Designing a nanobody against a cupin domain protein

The target is an (S)-ureidoglycine aminohydrolase cupin domain-containing protein from Chloroflexota.

Target sequence: MSNQDGLIRSIDPHSAVLDSWPITERDILQGTPAASGKVLWQSDNQCLLNGVWSCTPGSFEFDFTWDETIYFINGRVEISDESGHSQIYNGGDYIHITKGTKTVWKVKQKILKVFYIRSDDPVVF

Starting nanobody, numbered sequentially along the chain: QVQLVESGGGLVQAEGSLRLSCLVSGDISNVLGIGWYRQAPGKQREFVARIKSDGSIDYADSVRGRFTISKDNSKKTLYLQMGSLQPEDTAVYYCRLISSGIYWGQGTQVTVSS

Structure prediction before any mutation:
């Protein structure tokens, strides 16, 4: 059980070995974006979690069924939503995406990010 | 700026057919995908069919084999040929384009009576 790892947990996002978290093929719009990630911590009810995520260039749709706070460590991505807003994010940017937001991601340069997810339902990758 | 205008909706009997059109105007460079969505009363908008930039086509399972998406680039028009229509296909049908942003048409009503 992971709760035997002590009270402080850490990951080095730059050197962590990330697991494949493949993007659903139907959601891929262009290219062959390959996503990977690793959970640092997840609550017992699986509704809160944080970790590291990476994605290679390409474009895909993602519907946020949870709230997610993101810090981009490096890379370049354009994220559009259905309100008509579109913005480019780079390393150093810190954002929050609210549950219900339907997005298009256009990864221009490989992304490395850390994230925190708050969900109403258990999250399984 | 991109504009999408749907047409071809209407009232049709079950097992009937209908062809929807979506006229695209404006700057359509770098299109990643264009397709059809639908929204029945009281339900969330759902995916129907899409043509991606590489020409590949996706269909929702509920319409596969009954609906055919196509486009005519010279007329800047996307089509949805709907066959074997059922009352469950009743919805507002929307054209959607992804390019510099996400663009929607105003929708066209399709009503399938028993």
């Amino acid at each position: 059980m992971s709760n035997q790892d002590g009270l402080i947990r850490s990951i080095d996002p730059h050197s962590a070995v990330l697991d494949s978290w493949p993007i659903t093929e139907r959601d891929i719009l262009q290219g062959t974006p390959a996503a990977s990630g690793k959970v640092l911590w997840q609550s017992d009810n699986q509704c809160l979690l944080n970790g590291v995520w990476s994605c290679t260039p390409g474009s895909f749709e993602f519907d946020f069924t949870w709230d997610e706070t993101i810090y981009f460590i490096n890379g370049r991505v354009e994220i559009s939503d259905e309100s008509g807003h579109s913005q480019i994010y780079n390393g150093g940017d810190y954002i929050h995406i609210t549950k219900g937001t339907k997005t298009v991601w256009k990864v221009k340069q490989k992304i490395l990010k850390v994230f925190y997810i708050r969900s109403d339902d258990p999250v399984v990758f | 700026q991109v504009q999408l205008v749907e047409s071809g909706g209407g009232l049709v009997q079950a097992e009937g057919s209908l062809r929807l059109s979506c006229l695209v105007s404006g700057d359509i460079s770098n299109v990643l995908g264009i397709g059809w969505y639908r929204q029945a009363p009281g339900k969330q908008r759902e995916f129907v069919a899409r043509i991606k930039s590489d020409g590949s086509i996706d269909y929702a399972d509920s319409v596969r084999g009954r609906f055919t998406i196509s486009k005519d680039n010279s007329k800047k028009t996307l089509y949805l040929q709907m066959g074997s229509l059922q009352p469950e296909d009743t919805a507002v049908y929307y054209c959607r384009l992804i390019s510099s942003g996400i663009y929607w048409g105003q929708g066209t009503q399709v009503t399938v009576s028993s």

Every structure and every verdict on binding here comes from prediction, not measurement.

Problem. The binder's Lys52, in CDR2, hydrogen-bonds to the backbone of target Glu25 and Ile28, while Ser99, in CDR3, bonds through its backbone to target Lys106. What does K52M + S99E do?

Solution. Predicted affinity falls sharply, and the nanobody cannot be placed reliably. Methionine cannot donate lysine's hydrogen bonds, a plausible cause, although glutamate may share the blame.

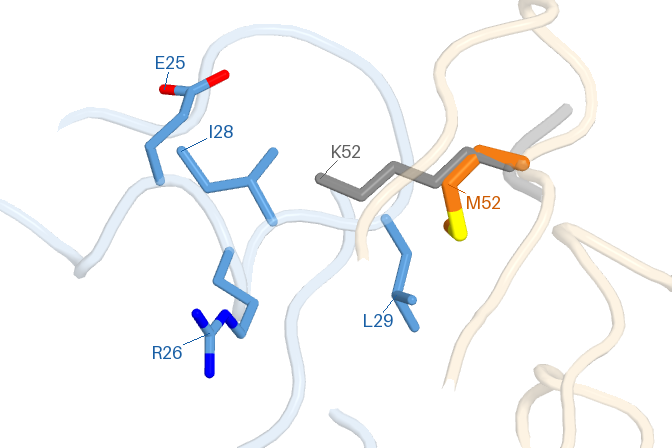
K52M laid onto the earlier pose, with the old side chain gray, the new one orange, and target Glu25, Arg26, Ile28 and Leu29 blue. Each close-up shows one of several predicted models, with close polar atoms joined by dashes; the text counts only contacts that most of the models share.

Problem. Ile102, in CDR3, rests against target Ser80, Asp81, Glu82 and Val104. How does I102H fare?

Solution. This design is expected to be a weaker binder. Histidine keeps those neighbors, reaches target Thr103 and hydrogen-bonds to Ser80, and polar contacts appear elsewhere. These gains may not repay the cost of burying a polar ring.

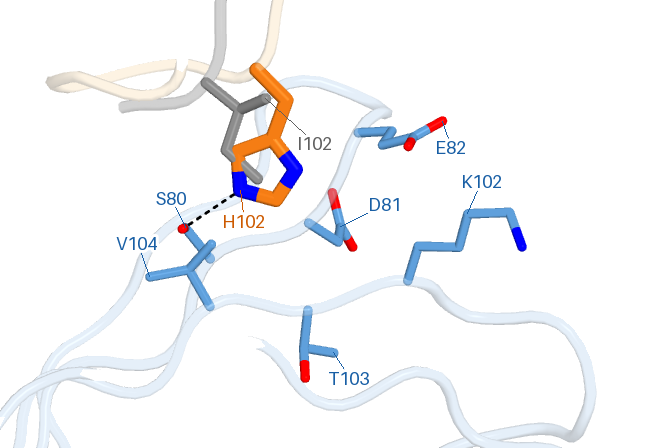
I102H beside target Ser80, Asp81, Glu82, Thr103 and Val104.

Problem. Leu32, in CDR1, lies against target Leu29, Gln30 and Lys106, and Ser100, in CDR3, grazes target Glu78, Ser80, Ser86 and Lys106. What follows from L32F + S100D?

Solution. The modelled interface deteriorates. Phenylalanine adds target Ser59 to leucine's contacts, while aspartate only brushes Lys106. The contacts do not explain the loss or show which substitution causes it.

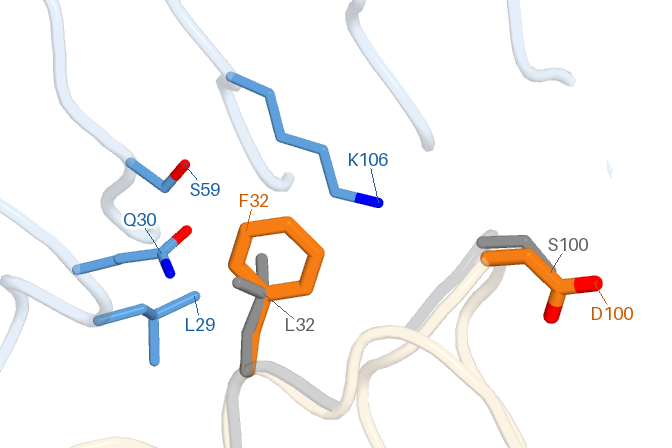
L32F + S100D with target Leu29, Gln30, Ser59 and Lys106.

Problem. Asp58, in CDR2, leans on target Arg26, and binder Ile102 covers target Ser80 to Glu82 and Val104. What about D58L + I102V?

Solution. The calculation strongly disfavors the pair and yields no dependable structure. Removing a negative charge beside arginine could hurt, as could shortening the isoleucine.

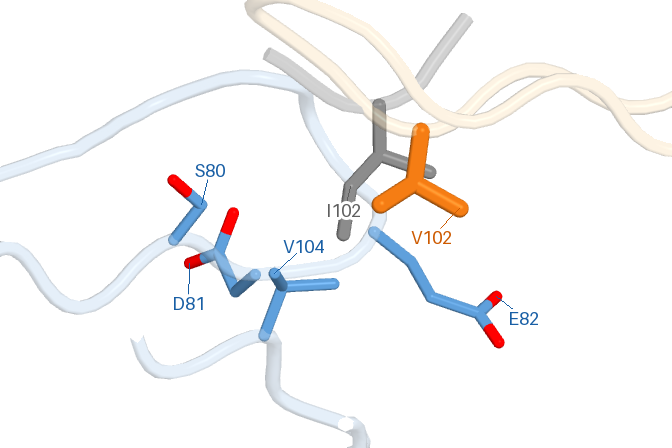
I102V with target Ser80, Asp81, Glu82 and Val104.

Problem. Suppose only the binder's Ile102 changes on that same patch. What does I102A do?

Solution. Predicted affinity is much lower. Alanine merely skims target Asp81, Ser83, Gly84 and Val104, and contacts gained elsewhere do not compensate. A methyl group is probably too small to cover this surface.

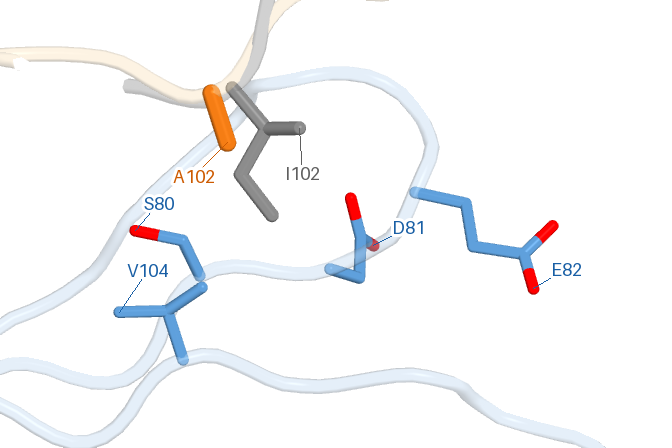
I102A with target Ser80, Asp81, Glu82 and Val104.

Problem. Ile98, in CDR3, sits among target Leu29, Glu61 and Val104. How does I98W compare with the running best?

Solution. It is expected to be a far weaker binder, and its placement becomes uncertain. The broad indole ring probably does not fit a space that suits isoleucine.

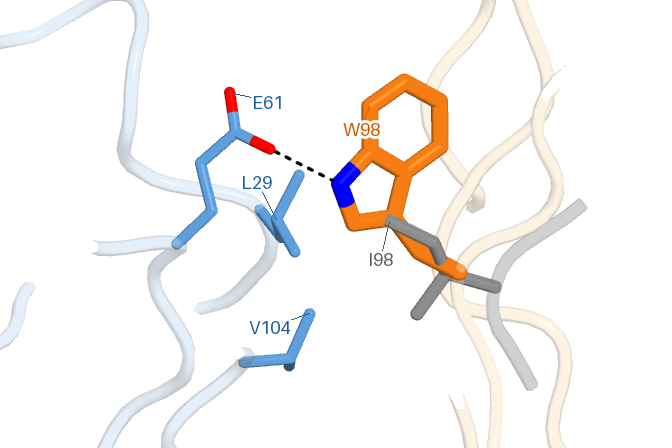
I98W with target Leu29, Glu61 and Val104.

Problem. Return to the binder's Leu32, against target Leu29, Gln30 and Lys106. What happens with L32V?

Solution. Predicted affinity falls steeply, leaving no trustworthy arrangement to inspect. Valine is also hydrophobic, but it is shorter and branches nearer the backbone, so it may not reach leucine's partners.

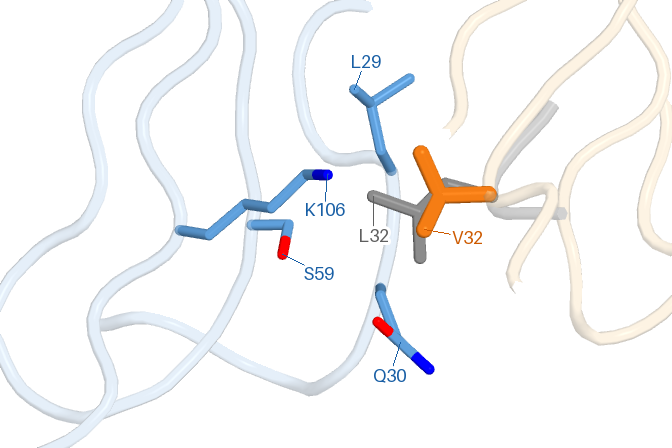
L32V with target Leu29, Gln30, Ser59 and Lys106.

Problem. Ser53, in CDR2, has only glancing contact with target Leu29 and Gln30. What does S53D bring?

Solution. Predicted affinity is about the same, so the starting design remains the running best. Aspartate hydrogen-bonds to Gln30, but such a bond may simply replace one with water.

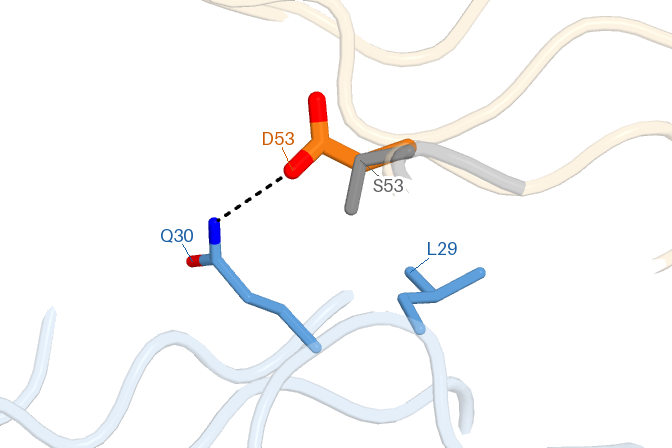
S53D with target Leu29 and Gln30.

Problem. Binder Ile98 meets target Leu29, Glu61 and Val104, and Gly101, also in CDR3, just reaches target Ser80 and Lys106. How does I98L + G101Y fare?

Solution. The modelled interface deteriorates badly, with no convincing docking. Leucine's different branching may spoil the fit, or tyrosine may crowd the loop; the two effects cannot be separated.

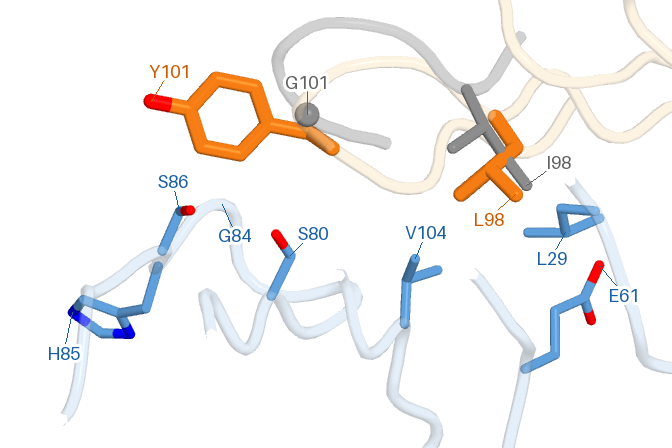
I98L + G101Y with target Leu29, Glu61, Ser80, Gly84, His85, Ser86 and Val104.

Problem. Arg50, in CDR2, forms a salt bridge with target Glu61, hydrogen-bonds to the backbone of target Arg26 and presses on target Leu29. What does R50I do?

Solution. Predicted affinity rises, and this design becomes the running best. Isoleucine only grazes Leu29 and Glu61, but binder Lys52 gains a hydrogen bond to the Arg26 backbone, and binder Asp58 a salt bridge with its side chain. Perhaps removing a bulky positive group near Arg26 lets CDR2 settle more comfortably. A residue with many contacts can still cost its neighbors more than it contributes.

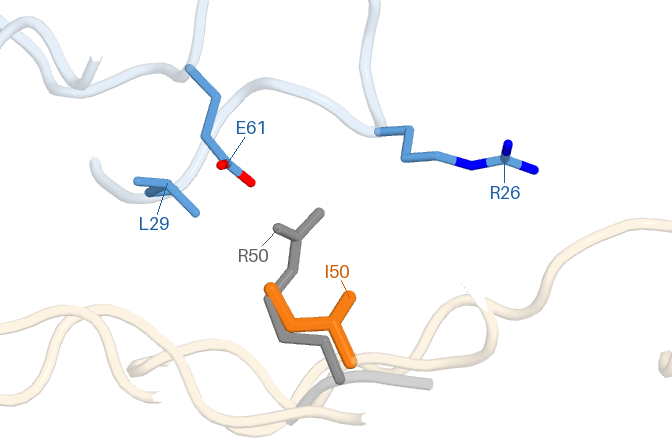
R50I with target Arg26, Leu29 and Glu61.

Problem. In the running best, Ile50 lightly touches target Leu29 and Glu61, and binder Ser53 skims target Leu29 and Gln30. What comes of I50L + S53R?

Solution. The calculation disfavors it. Leucine has faint contact with target Arg26 and Leu29, and arginine with Gln30. These small shifts give no clear explanation, though restoring positive charge to CDR2 may contribute.

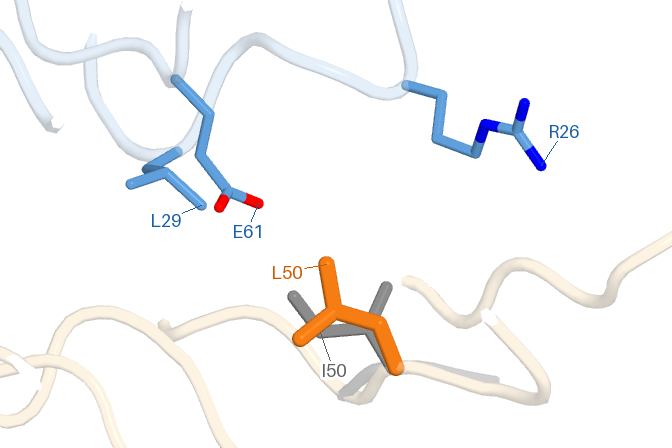
I50L with target Arg26, Leu29 and Glu61.

Problem. The binder's Ile98 still lies against target Leu29, Glu61 and Val104. What about I98M?

Solution. Predicted affinity is far lower. Methionine keeps Leu29 and Val104 but loses Glu61, and binder Asp58 no longer presses against target Arg26. Hydrophobicity alone seems insufficient here; isoleucine's compact, branched shape probably matters.

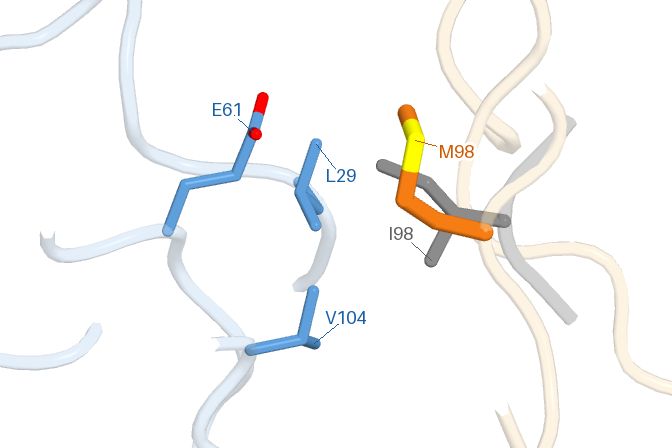
I98M with target Leu29, Glu61 and Val104.

Problem. Gly101 of the running best has no consistent partner on the target. What does G101L change?

Solution. The calculation is roughly indifferent, and the substitution is not kept. Leucine brushes target Gly84 and Ser86, probably burying too little surface to matter.

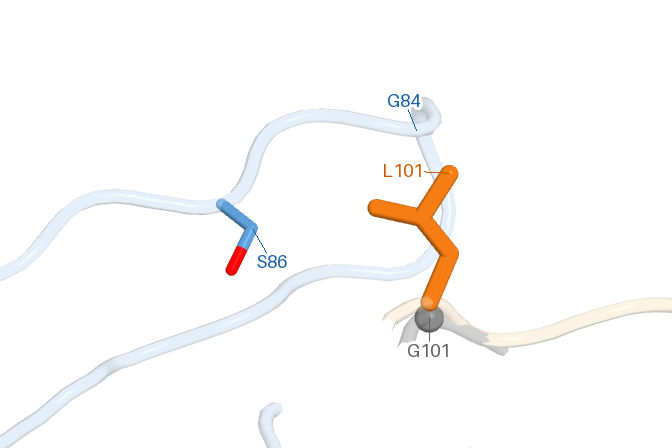
G101L with target Gly84 and Ser86.

Problem. Binder Asp58 lies against target Arg26 and forms a salt bridge with it. How does D58W fare?

Solution. Predicted affinity holds about level, and aspartate stays. Tryptophan rests on target Glu25 and Arg26, and binder Lys52 also closes against Arg26. Added packing may offset the lost charge pair.

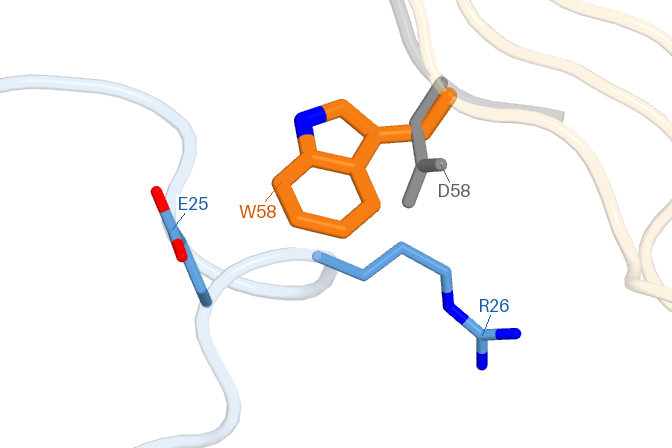
D58W with target Glu25 and Arg26.

Problem. Binder Ser99 bonds through its backbone to target Lys106, while binder Gly101 lacks a steady contact. What follows from S99G + G101L?

Solution. The modelled interface improves, and both substitutions join R50I in the running best. Glycine keeps the backbone bond, and leucine skims target Gly84, His85 and Ser86. Since G101L alone makes little difference, S99G appears to matter, by itself or together with leucine, perhaps by letting the loop bend more freely.

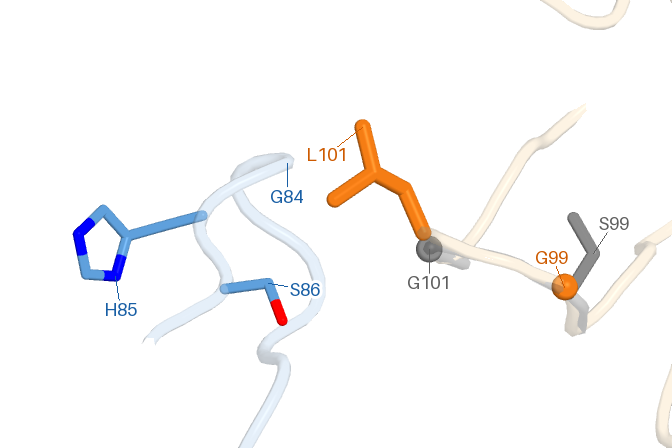
S99G + G101L with target Gly84, His85 and Ser86.

Problem. Binder Asp58 pairs with target Arg26, and binder Ile98 contacts target Leu29, Glu61 and Val104. What does D58V + I98P do?

Solution. This is expected to be a much weaker binder, and no reliable complex emerges. Valine cannot form the salt bridge, and proline may distort CDR3. The other substitutions at 98 make proline a suspect, without proving it responsible.

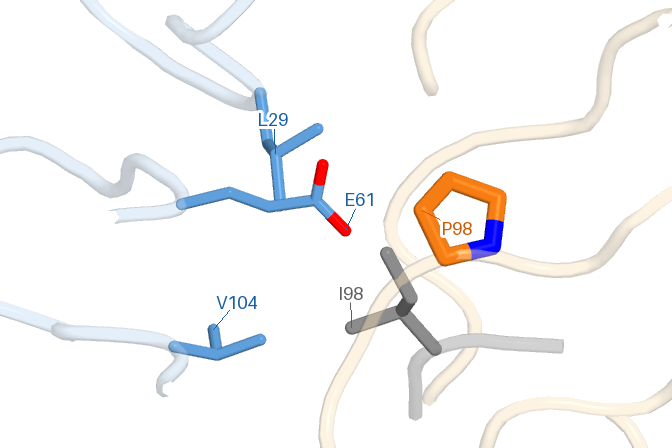
I98P with target Leu29, Glu61 and Val104.

Problem. Binder Ser100 grazes target Glu78, Ser80, Ser86 and Lys106, and binder Ile102 covers target Ser80 to Glu82 and Val104. How does S100G + I102F compare?

Solution. Predicted affinity falls a long way, and the binding geometry is unresolved. Phenylalanine may be too bulky, or consecutive glycines may leave the loop too loose.

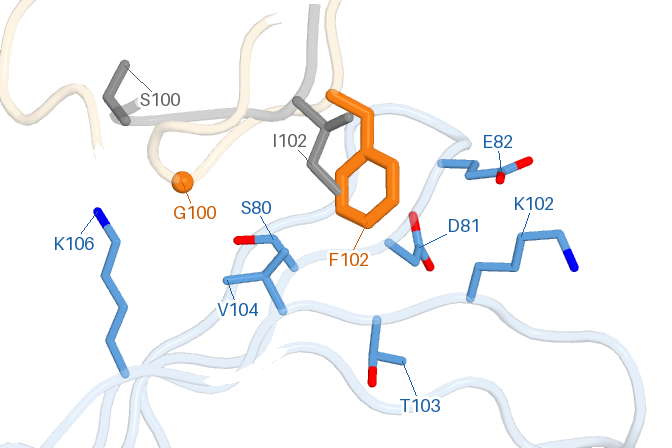
S100G + I102F with target Ser80, Asp81, Glu82, Val104 and Lys106.

Problem. Gly33, in CDR1, has no regular target contact, and binder Ser100 still skims target Glu78, Ser80, Ser86 and Lys106. What happens with G33A + S100D?

Solution. The calculation favors this design, and both substitutions are kept. Alanine just reaches target Leu29, and aspartate retains serine's light contacts. The methyl group may fill a small gap, or the negative charge may complement Lys106. Neither earns sole credit, especially as S100D also appears in the disfavored pair with L32F.

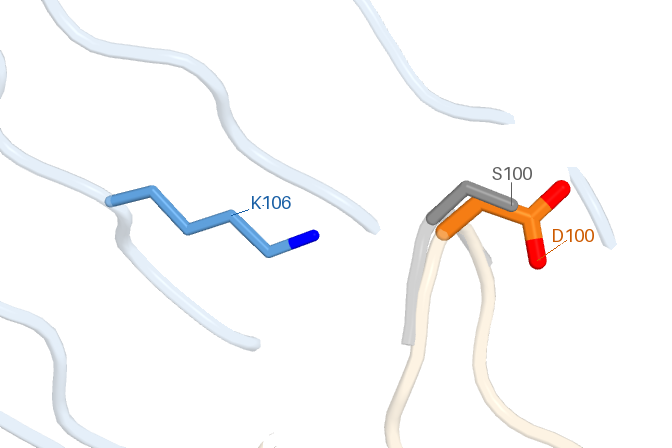
S100D with target Lys106.

The best design overall carries G33A + R50I + S99G + S100D + G101L. Its interface is modelled with confidence, and it is expected to be a far stronger binder than the starting nanobody.

Final sequence: QVQLVESGGGLVQAEGSLRLSCLVSGDISNVLAIGWYRQAPGKQREFVAIIKSDGSIDYADSVRGRFTISKDNSKKTLYLQMGSLQPEDTAVYYCRLIGDLIYWGQGTQVTVSS

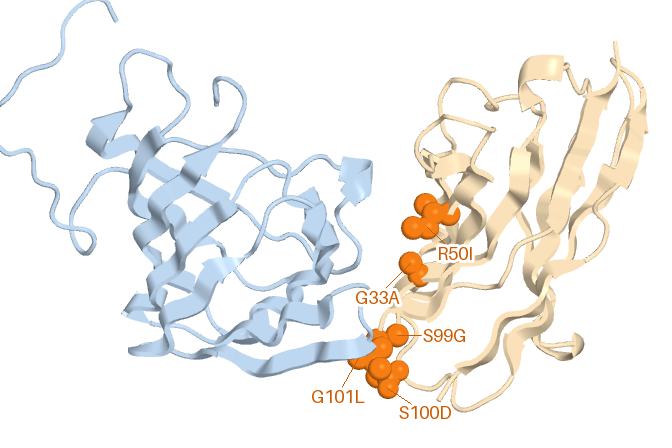
The whole final complex, with the target pale blue, the binder pale orange and the side chains that differ from the start as orange spheres.

What, then, does this target want? The predictions favor closely fitted aliphatic side chains at three binder positions: Leu32 against target Leu29, Gln30 and Lys106; Ile98 against target Leu29, Glu61 and Val104; and Ile102 against target Asp81, Glu82 and Val104. Every design that alters one of them is disfavored, whether the replacement is larger, smaller or more polar.

Around these, the favored model has binder Lys52 bonding to the target backbone at Glu25, Arg26 and Ile28, and binder Asp58 pairing with Arg26, although tryptophan serves about equally at 58. Binder Arg96 bridges target Glu61 and Glu82, while framework Phe47 and Trp104 rest on target Arg26 and Glu82 respectively; no substitution tests those three binder residues.

The predicted gains come beside these main contacts: isoleucine instead of arginine at binder position 50, Gly99 together with Leu101, and Ala33 together with Asp100. The calculations argue against reshaping the three aliphatic anchors, and against trading their fit for an extra hydrogen bond.